Tuning a nanobody against a Mikania micrantha RNase H-like protein

The starting design is a 118-residue nanobody that sits against a largely helical face of its target, a reverse transcriptase RNase H-like domain-containing protein from Mikania micrantha. Every structure here is modeled, and every effect on binding is an estimate that no experiment has checked.

Target sequence: MREVQFLGHIVNEKGIHVDPAKVEAIKNWEAPKTPTEVRQFLGLAGYYRRFIEGFSKIAQTLTALTHKGTKYNWTDKQEAAFQLLKQKLCSAPILSLPEGTEDFVVYCDASAQGLGCVLMQRDKVIAYSSRQLRPHEKNYTTHDLELGAVVFALKIWRHYLYGTKCTIYTDHKSLQHIFDQKELNMRQRRWVELLND

Starting nanobody: QVQLVETGGGLVQPGGSLKLSCAASGSTSSIESMGWYRQAPGKQRELVATMLNTGATRSEDSVKGRFTISRDNAKNTVYLQMNSLKPEDTAVYYCNAIDSGYDVEDYWGQGTQVTVSS

Predicted structure:
Amino acid sequence: MREVQFLGHIVNEKGIHVDPAKVEAIKNWEAPKTPTEVRQFLGLAGYYRRFIEGFSKIAQTLTALTHKGTKYNWTDKQEAAFQLLKQKLCSAPILSLPEGTEDFVVYCDASAQGLGCVLMQRDKVIAYSSRQLRPHEKNYTTHDLELGAVVFALKIWRHYLYGTKCTIYTDHKSLQHIFDQKELNMRQRRWVELLND
Amino acid sequence: QVQLVETGGGLVQPGGSLKLSCAASGSTSSIESMGWYRQAPGKQRELVATMLNTGATRSEDSVKGRFTISRDNAKNTVYLQMNSLKPEDTAVYYCNAIDSGYDVEDYWGQGTQVTVSS
């Protein structure tokens, strides 16, 4: 199979890779000095969050610098987060391409630090995703946060999971789910409506 | 903010072809995937074809072999080539994008009508 470049990714028989040109740009990125420069760095780094387990947790100290009214204060904590993100992107793993409609597994986790999820097939990682909690979500019970992580995963990966059978695991107990397209769309829409309150 | 605009719909005879276009504009760098959906009168909206940001594609069984999704990266445009059209393909066709930026956002176009009739 020949190597194919697509939207900053390299796709070949080994899987999906971050484009080497993008890796080089990240390697040479100097520490941001303004909130705008932080947003630029996080924009690029966030585009490749599928390669980074726990991206939103690592990025949290940098994201905080972009909040309205926040004093721009670049300490050893910000430098450590910045360098860790660069390291993770420069050594990003090769991700597997989805094959067929069987054997998909979604792992979901939630905590006070955020929502995280992993899409896998046949013990190989297809993608990671994560996000920070919204202010109102910090008042949610552990059970509701776990359900929120499931809804988040199903929403972001809807086009991967369409017409597939998948199993969803959470921290408290594993529940095996089998989806088809019609059932997935209805459940996803209803859960999003309930959780957006 | 992502805006999606569909074009290419119209009236066509059974067995004919149409090519739909979905032009994406705005902050498109964090689009995770795009898909074509359709909604026939009195029915629920259904997924027709998908394209991931890696280039991987899939089509629904009822249109497999007849519809092909493709992308022009230079124009930020996703296409749906529809061949061997049947009356049951009559529907409003919608483009969808899932954006994975800071929040997961679900963007829809306005829709374009496809009518297959004698």

Numbering runs sequentially along each chain, without an antibody numbering scheme. Binder S33, Y37, T50, L52, N96 and I98 gather around target H159. Binder E32 and D106 form salt bridges with target R50 and R158, respectively. CDR2 reaches the target's L7 and H9 on one side and its Y162 on the other, while CDR3 lies along target F152, K155 and I156. Each step mutates the best design so far, called the parent sequence.

1. For the variant with M to T at position 34 and N to I at position 53, predicted affinity improves. In CDR2, I53 gives up asparagine's hydrogen bond to target R50 but stays against target L7 and H9, where a nonpolar side chain may fit better. Position 34, in CDR1, only grazes target H159 either way. Neither mutation is isolated, and both carry forward.

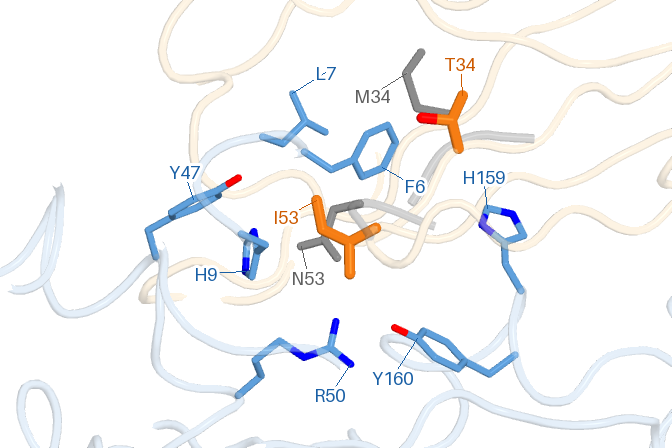
N to I at 53 and M to T at 34 near target L7, H9, R50 and H159, with old side chains gray, new ones orange and target residues blue. Only one of the repeated predictions is pictured each time, with dashes for its possible hydrogen bonds; some don't hold up in repeat predictions, and the text doesn't count them.

2. When I to S at position 53 and V to L at position 104 are applied, binding is expected to weaken sharply. The small, polar S53 loses its hold on target L7 and H9. In CDR3, L104 leaves target F152 and I156 for target R49 and R131. Lost hydrophobic contact at either site could explain the drop, and the parent sequence stays.

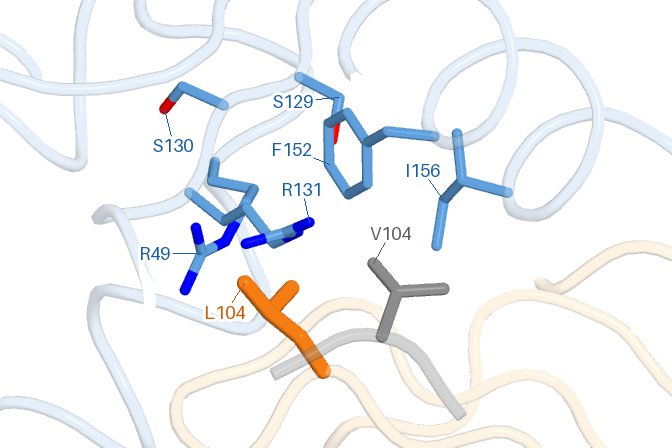
V to L at 104, with target R49, R131, F152 and I156.

3. The variant with S to F at position 29 and D to E at position 106 looks like a better binder than the parent sequence in the model. CDR1's F29 loses a backbone hydrogen bond to target Y47. CDR3's E106 keeps the salt bridge to target R158, though contact with target K155 fades. These contacts do not explain the gain, but both mutations are kept.

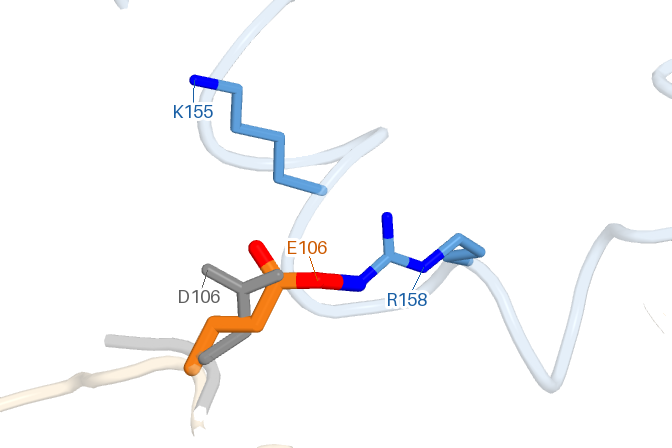
D to E at 106, with target K155 and R158.

4. If S to D at position 30 and I to V at position 53 are tested, they are predicted to come out behind the parent sequence. D30 touches target Y47 as serine does, but the shorter V53 trades target F6 and H9 for target R50. Isoleucine may cover that strand better, although the new charge in CDR1 could also matter. Neither is kept.

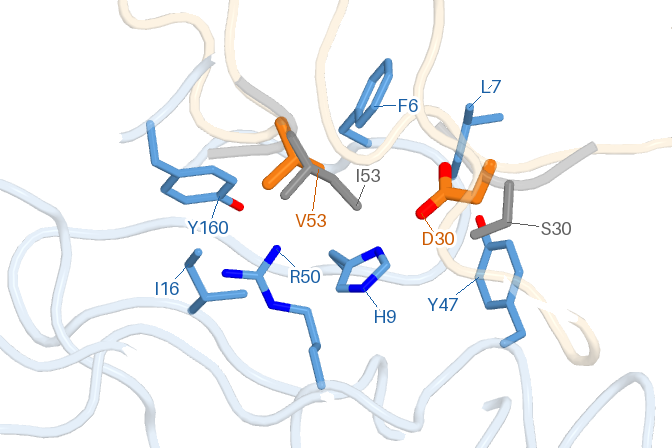
I to V at 53 and S to D at 30, near target F6, H9, Y47 and R50.

5. For the variant with S to I at position 30 and S to T at position 33, computed affinity falls steeply. Both CDR1 residues keep their contacts, including the hydrogen bond from position 33 to target H159. I30 also reaches target L7, and T33 reaches target Y160. Nothing in those additions explains the loss, and the parent sequence stands.

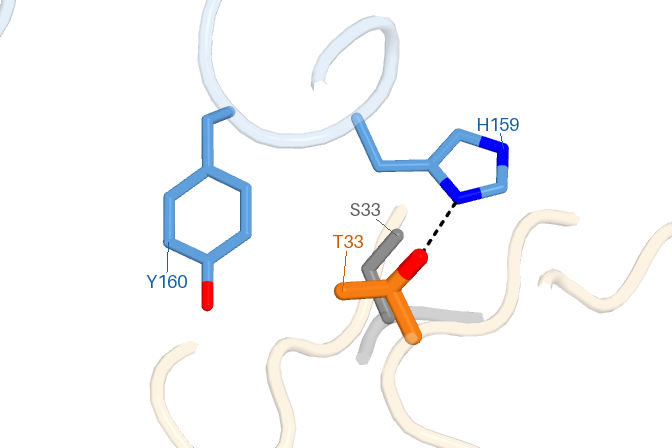
S to T at 33, with target H159 and Y160.

6. When F to L at position 29, E to K at 32, I to V at 98 and Y to F at 102 are applied, modeled binding weakens greatly. No reliable docking emerges. K32 puts a positive charge where glutamate pairs with target R50, F102 lacks the hydroxyl available to bond with target T63, and V98 offers target I156 less surface. Any of these could contribute, and all four mutations are dropped.

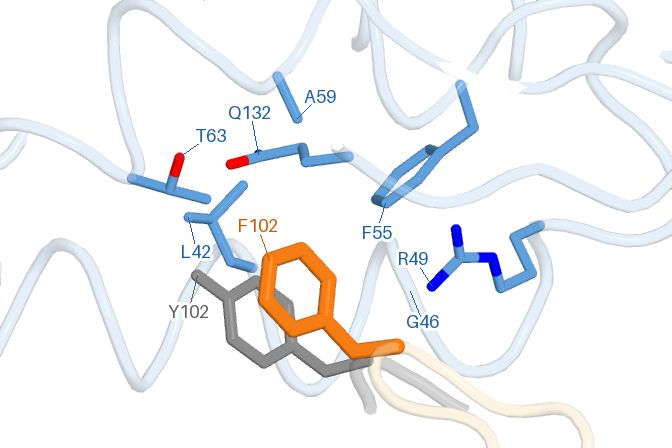
Y to F at 102, with target L42, R49 and T63.

7. The variant with T to M at position 34 and R to K at position 58 looks, by prediction, like a far worse binder than the parent sequence. Its placement is uncertain, so the fate of R58's hydrogen bonds to the backbone of target Y160 and Y162 is unknown. The starting design accommodates methionine and lysine preserves the charge, leaving no clear cause. The pair is discarded.

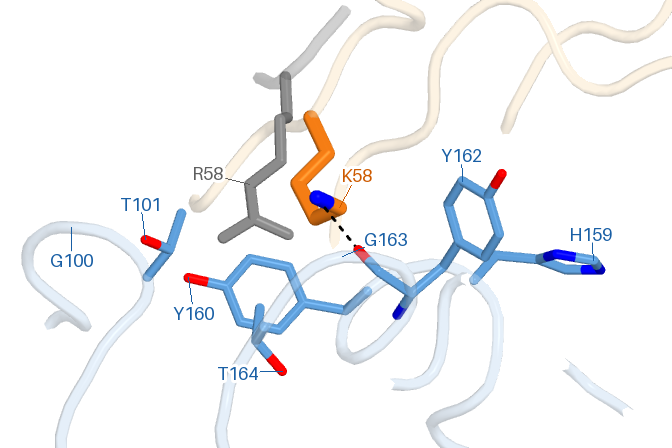
R to K at 58, with target Y160 and Y162.

8. If G to L at position 35 and T to S at position 54 are tested, they are expected to finish far behind the parent sequence. The model finds no dependable arrangement. Leucine adds bulk at a CDR1 glycine bordering target H159 and may crowd it, while serine removes a methyl from a CDR2 residue touching target I16 and L97. Neither carries forward.

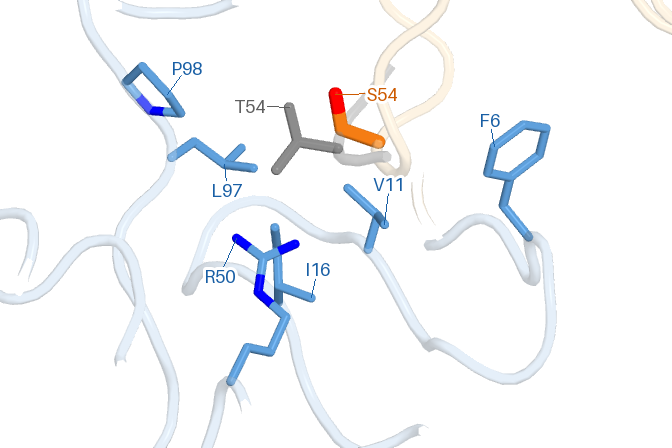
T to S at 54, with target V11, I16 and L97.

9. For the variant with R to K at position 58, D to S at 99, D to E at 103 and E to S at 105, predicted affinity rises. K58 keeps the backbone bonds to target Y160 and Y162 and also rests against Y162, so lysine alone is unlikely to explain step 7. The three CDR3 positions have little target contact before or after, but neighboring S100 gains a hydrogen bond to the backbone of target G46. Shedding negative charge may help the loop settle, though no mutation earns sole credit. This becomes the parent sequence.

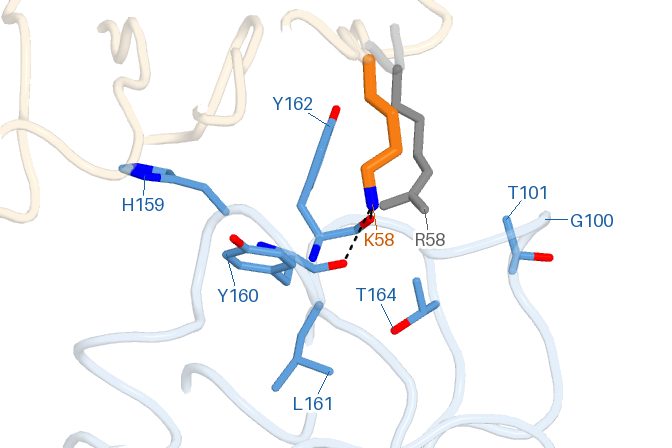
R to K at 58, with target H159, Y160 and Y162.

10. When T to S at position 54 and V to G at position 104 are applied, binding is predicted to weaken. Position 54 makes only glancing contact either way. Glycine, however, gives up valine's fit against target R49, F152 and I156, the likelier cost, and binder S100 loses its bond to target G46. The parent sequence is unchanged.

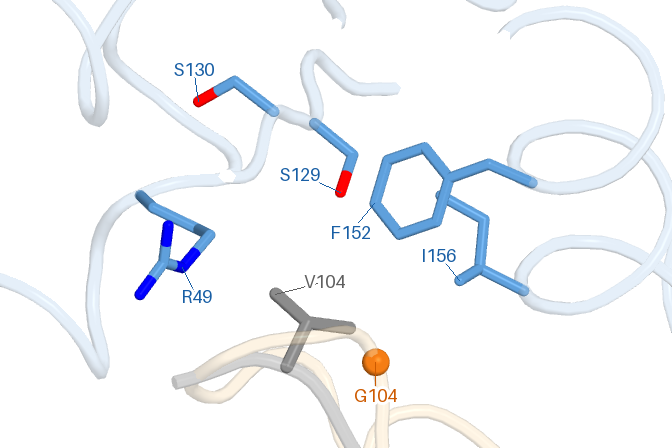
V to G at 104, with target R49, F152 and I156.

11. The variant with E to F at position 32, T to I at 34, I to W at 98 and Y to E at 102 is modeled as a much poorer binder than the parent sequence. It has no trustworthy bound position. F32 cannot form the salt bridge to target R50, W98 may be too large beside target I156, and E102 removes a ring lying against target R39, L42 and T66. The set is rejected, with the blame unresolved.

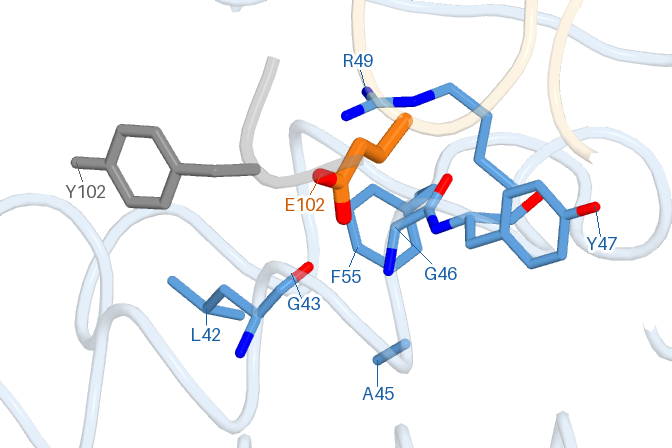
Y to E at 102, laid onto the earlier design's pose, with target L42, G46 and R49.

12. If K to F at position 58 and G to W at position 101 are tested, the prediction puts them far behind the parent sequence. W101 keeps its backbone bond to target R49 and adds contact with target G43 and Y47. F58, with no side-chain donor, loses the bonds to the backbone of target Y160 and Y162. That loss may outweigh the added surface, or tryptophan may strain CDR3. Both are dropped.

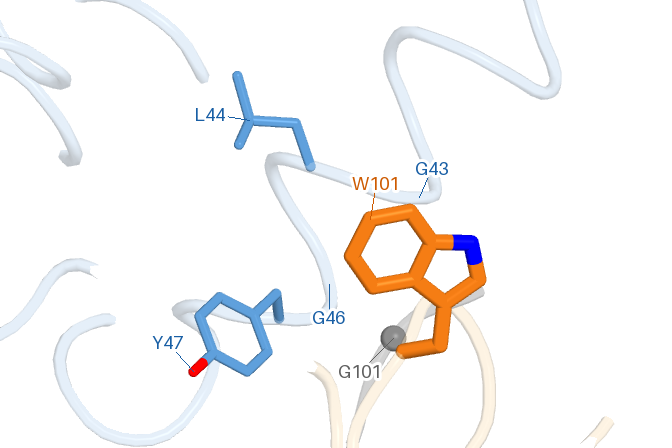
G to W at 101, with target G43, G46 and Y47.

13. For the variant with S to T at position 33 and G to D at position 101, expected affinity drops heavily. The complex cannot be placed with confidence. Aspartate may fit poorly where glycine's backbone meets target R49, but T33, beside target H159, also features in the large loss at step 5. The parent sequence remains.

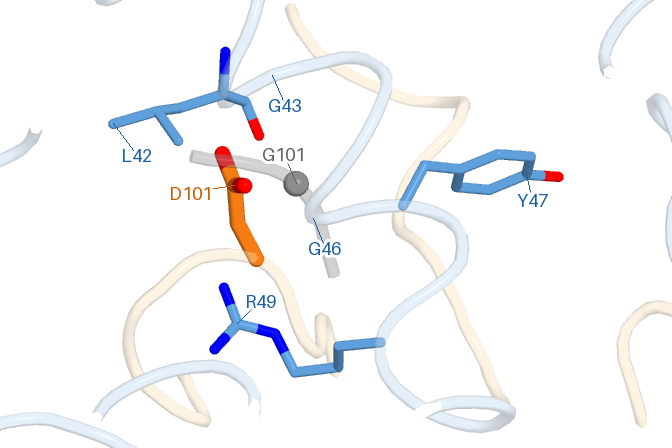
G to D at 101, laid onto the earlier design's pose, with target G46, Y47 and R49.

14. When T to R at position 34 and G to N at position 35 are applied, computed binding weakens severely. No convincing complex forms. The original residues only skim target H159, so larger replacements may disturb the nanobody's own fold or crowd the residues around that histidine. Neither is retained.

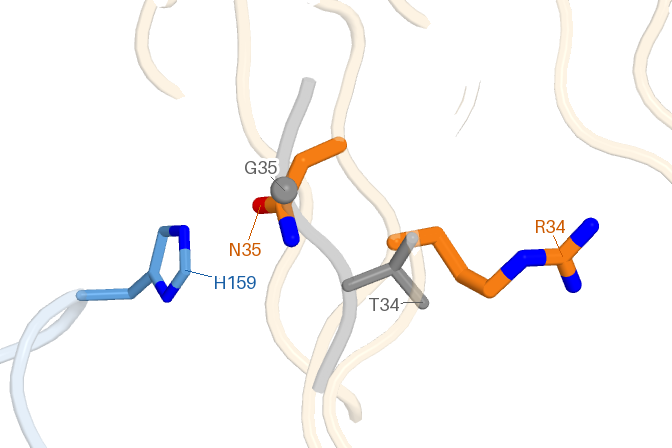
G to N at 35 and T to R at 34, with target H159.

15. The variant with I to V at position 31, S to D at 59, G to P at 101 and V to I at 104 looks like a worse binder than the parent sequence in the model. Positions 31 and 59 contribute little contact before or after. I104 holds target F152 and I156 but loses target R49. P101, which has no backbone NH and restricts the loop's shape, loses the hydrogen bond to that same arginine, a plausible cost. The variant is set aside.

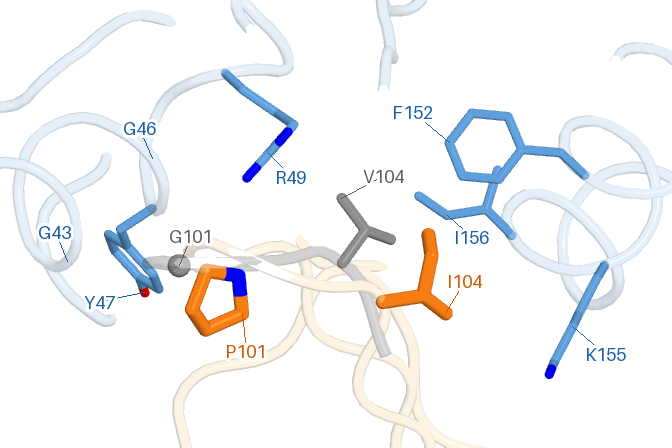
V to I at 104 and G to P at 101, with target R49, F152 and I156.

16. If S to F at position 30, L to P at 52, S to A at 59 and S to D at 100 are tested, they are predicted to trail the parent sequence. F30 adds contact with target H9 and R50, and D100 trades the bond to target G46 for a salt bridge to target R49 and a bond to target S129. A59 changes little. But P52 loses target H159, and binder K58 and E60 lose their hydrogen bonds to target Y162. Proline may reshape CDR2 enough to offset the gains. None is kept.

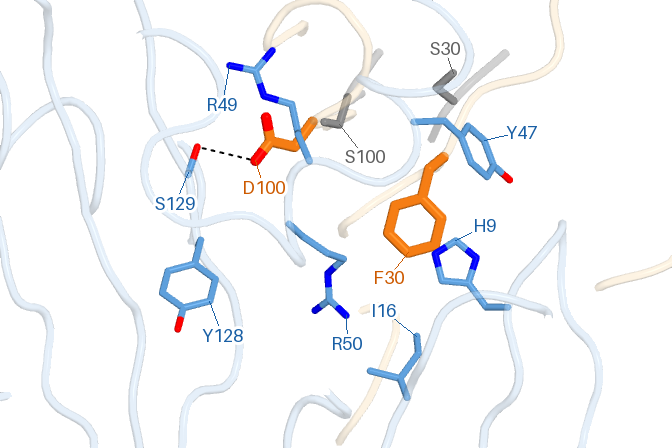
S to D at 100 and S to F at 30, with target H9, Y47, R49, R50 and S129.

The best design comes from step 9 and combines the mutations of steps 1, 3 and 9. It is predicted to bind far better than the start, with a confidently modeled interface.

Final nanobody: QVQLVETGGGLVQPGGSLKLSCAASGSTFSIESTGWYRQAPGKQRELVATMLITGATKSEDSVKGRFTISRDNAKNTVYLQMNSLKPEDTAVYYCNAISSGYEVSEYWGQGTQVTVSS

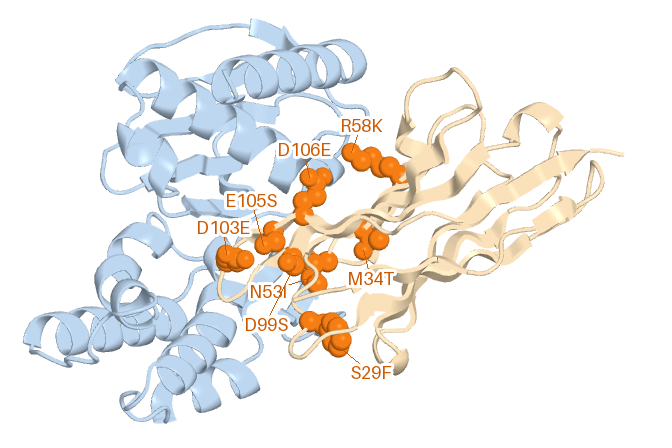
The whole final complex, with the target pale blue, the binder pale orange and side chains that differ from the start as orange spheres.

Since every step changes several residues, what this target wants is an inference. The predictions favor keeping the polar S33, Y37 and N96 bonded to target H159, with T50 and L52 alongside. They favor acids at binder positions 32 and 106, facing target R50 and R158, and a long hydrogen bond donor at 58 for the backbone of target Y160 and Y162. The nonpolar contacts suit I53 near target L7, I98 against target I156, and V104 against target F152 and I156. Near target R49, the preferred CDR3 run is serine, glycine and tyrosine at 100 to 102.

The predictions argue against enlarging binder positions 30, 33, 34, 35 and 101, shrinking 53 or 104, and putting proline at 52 or 101. Added contact alone is a poor guide here, since several variants touch new target residues and are still predicted to bind less well.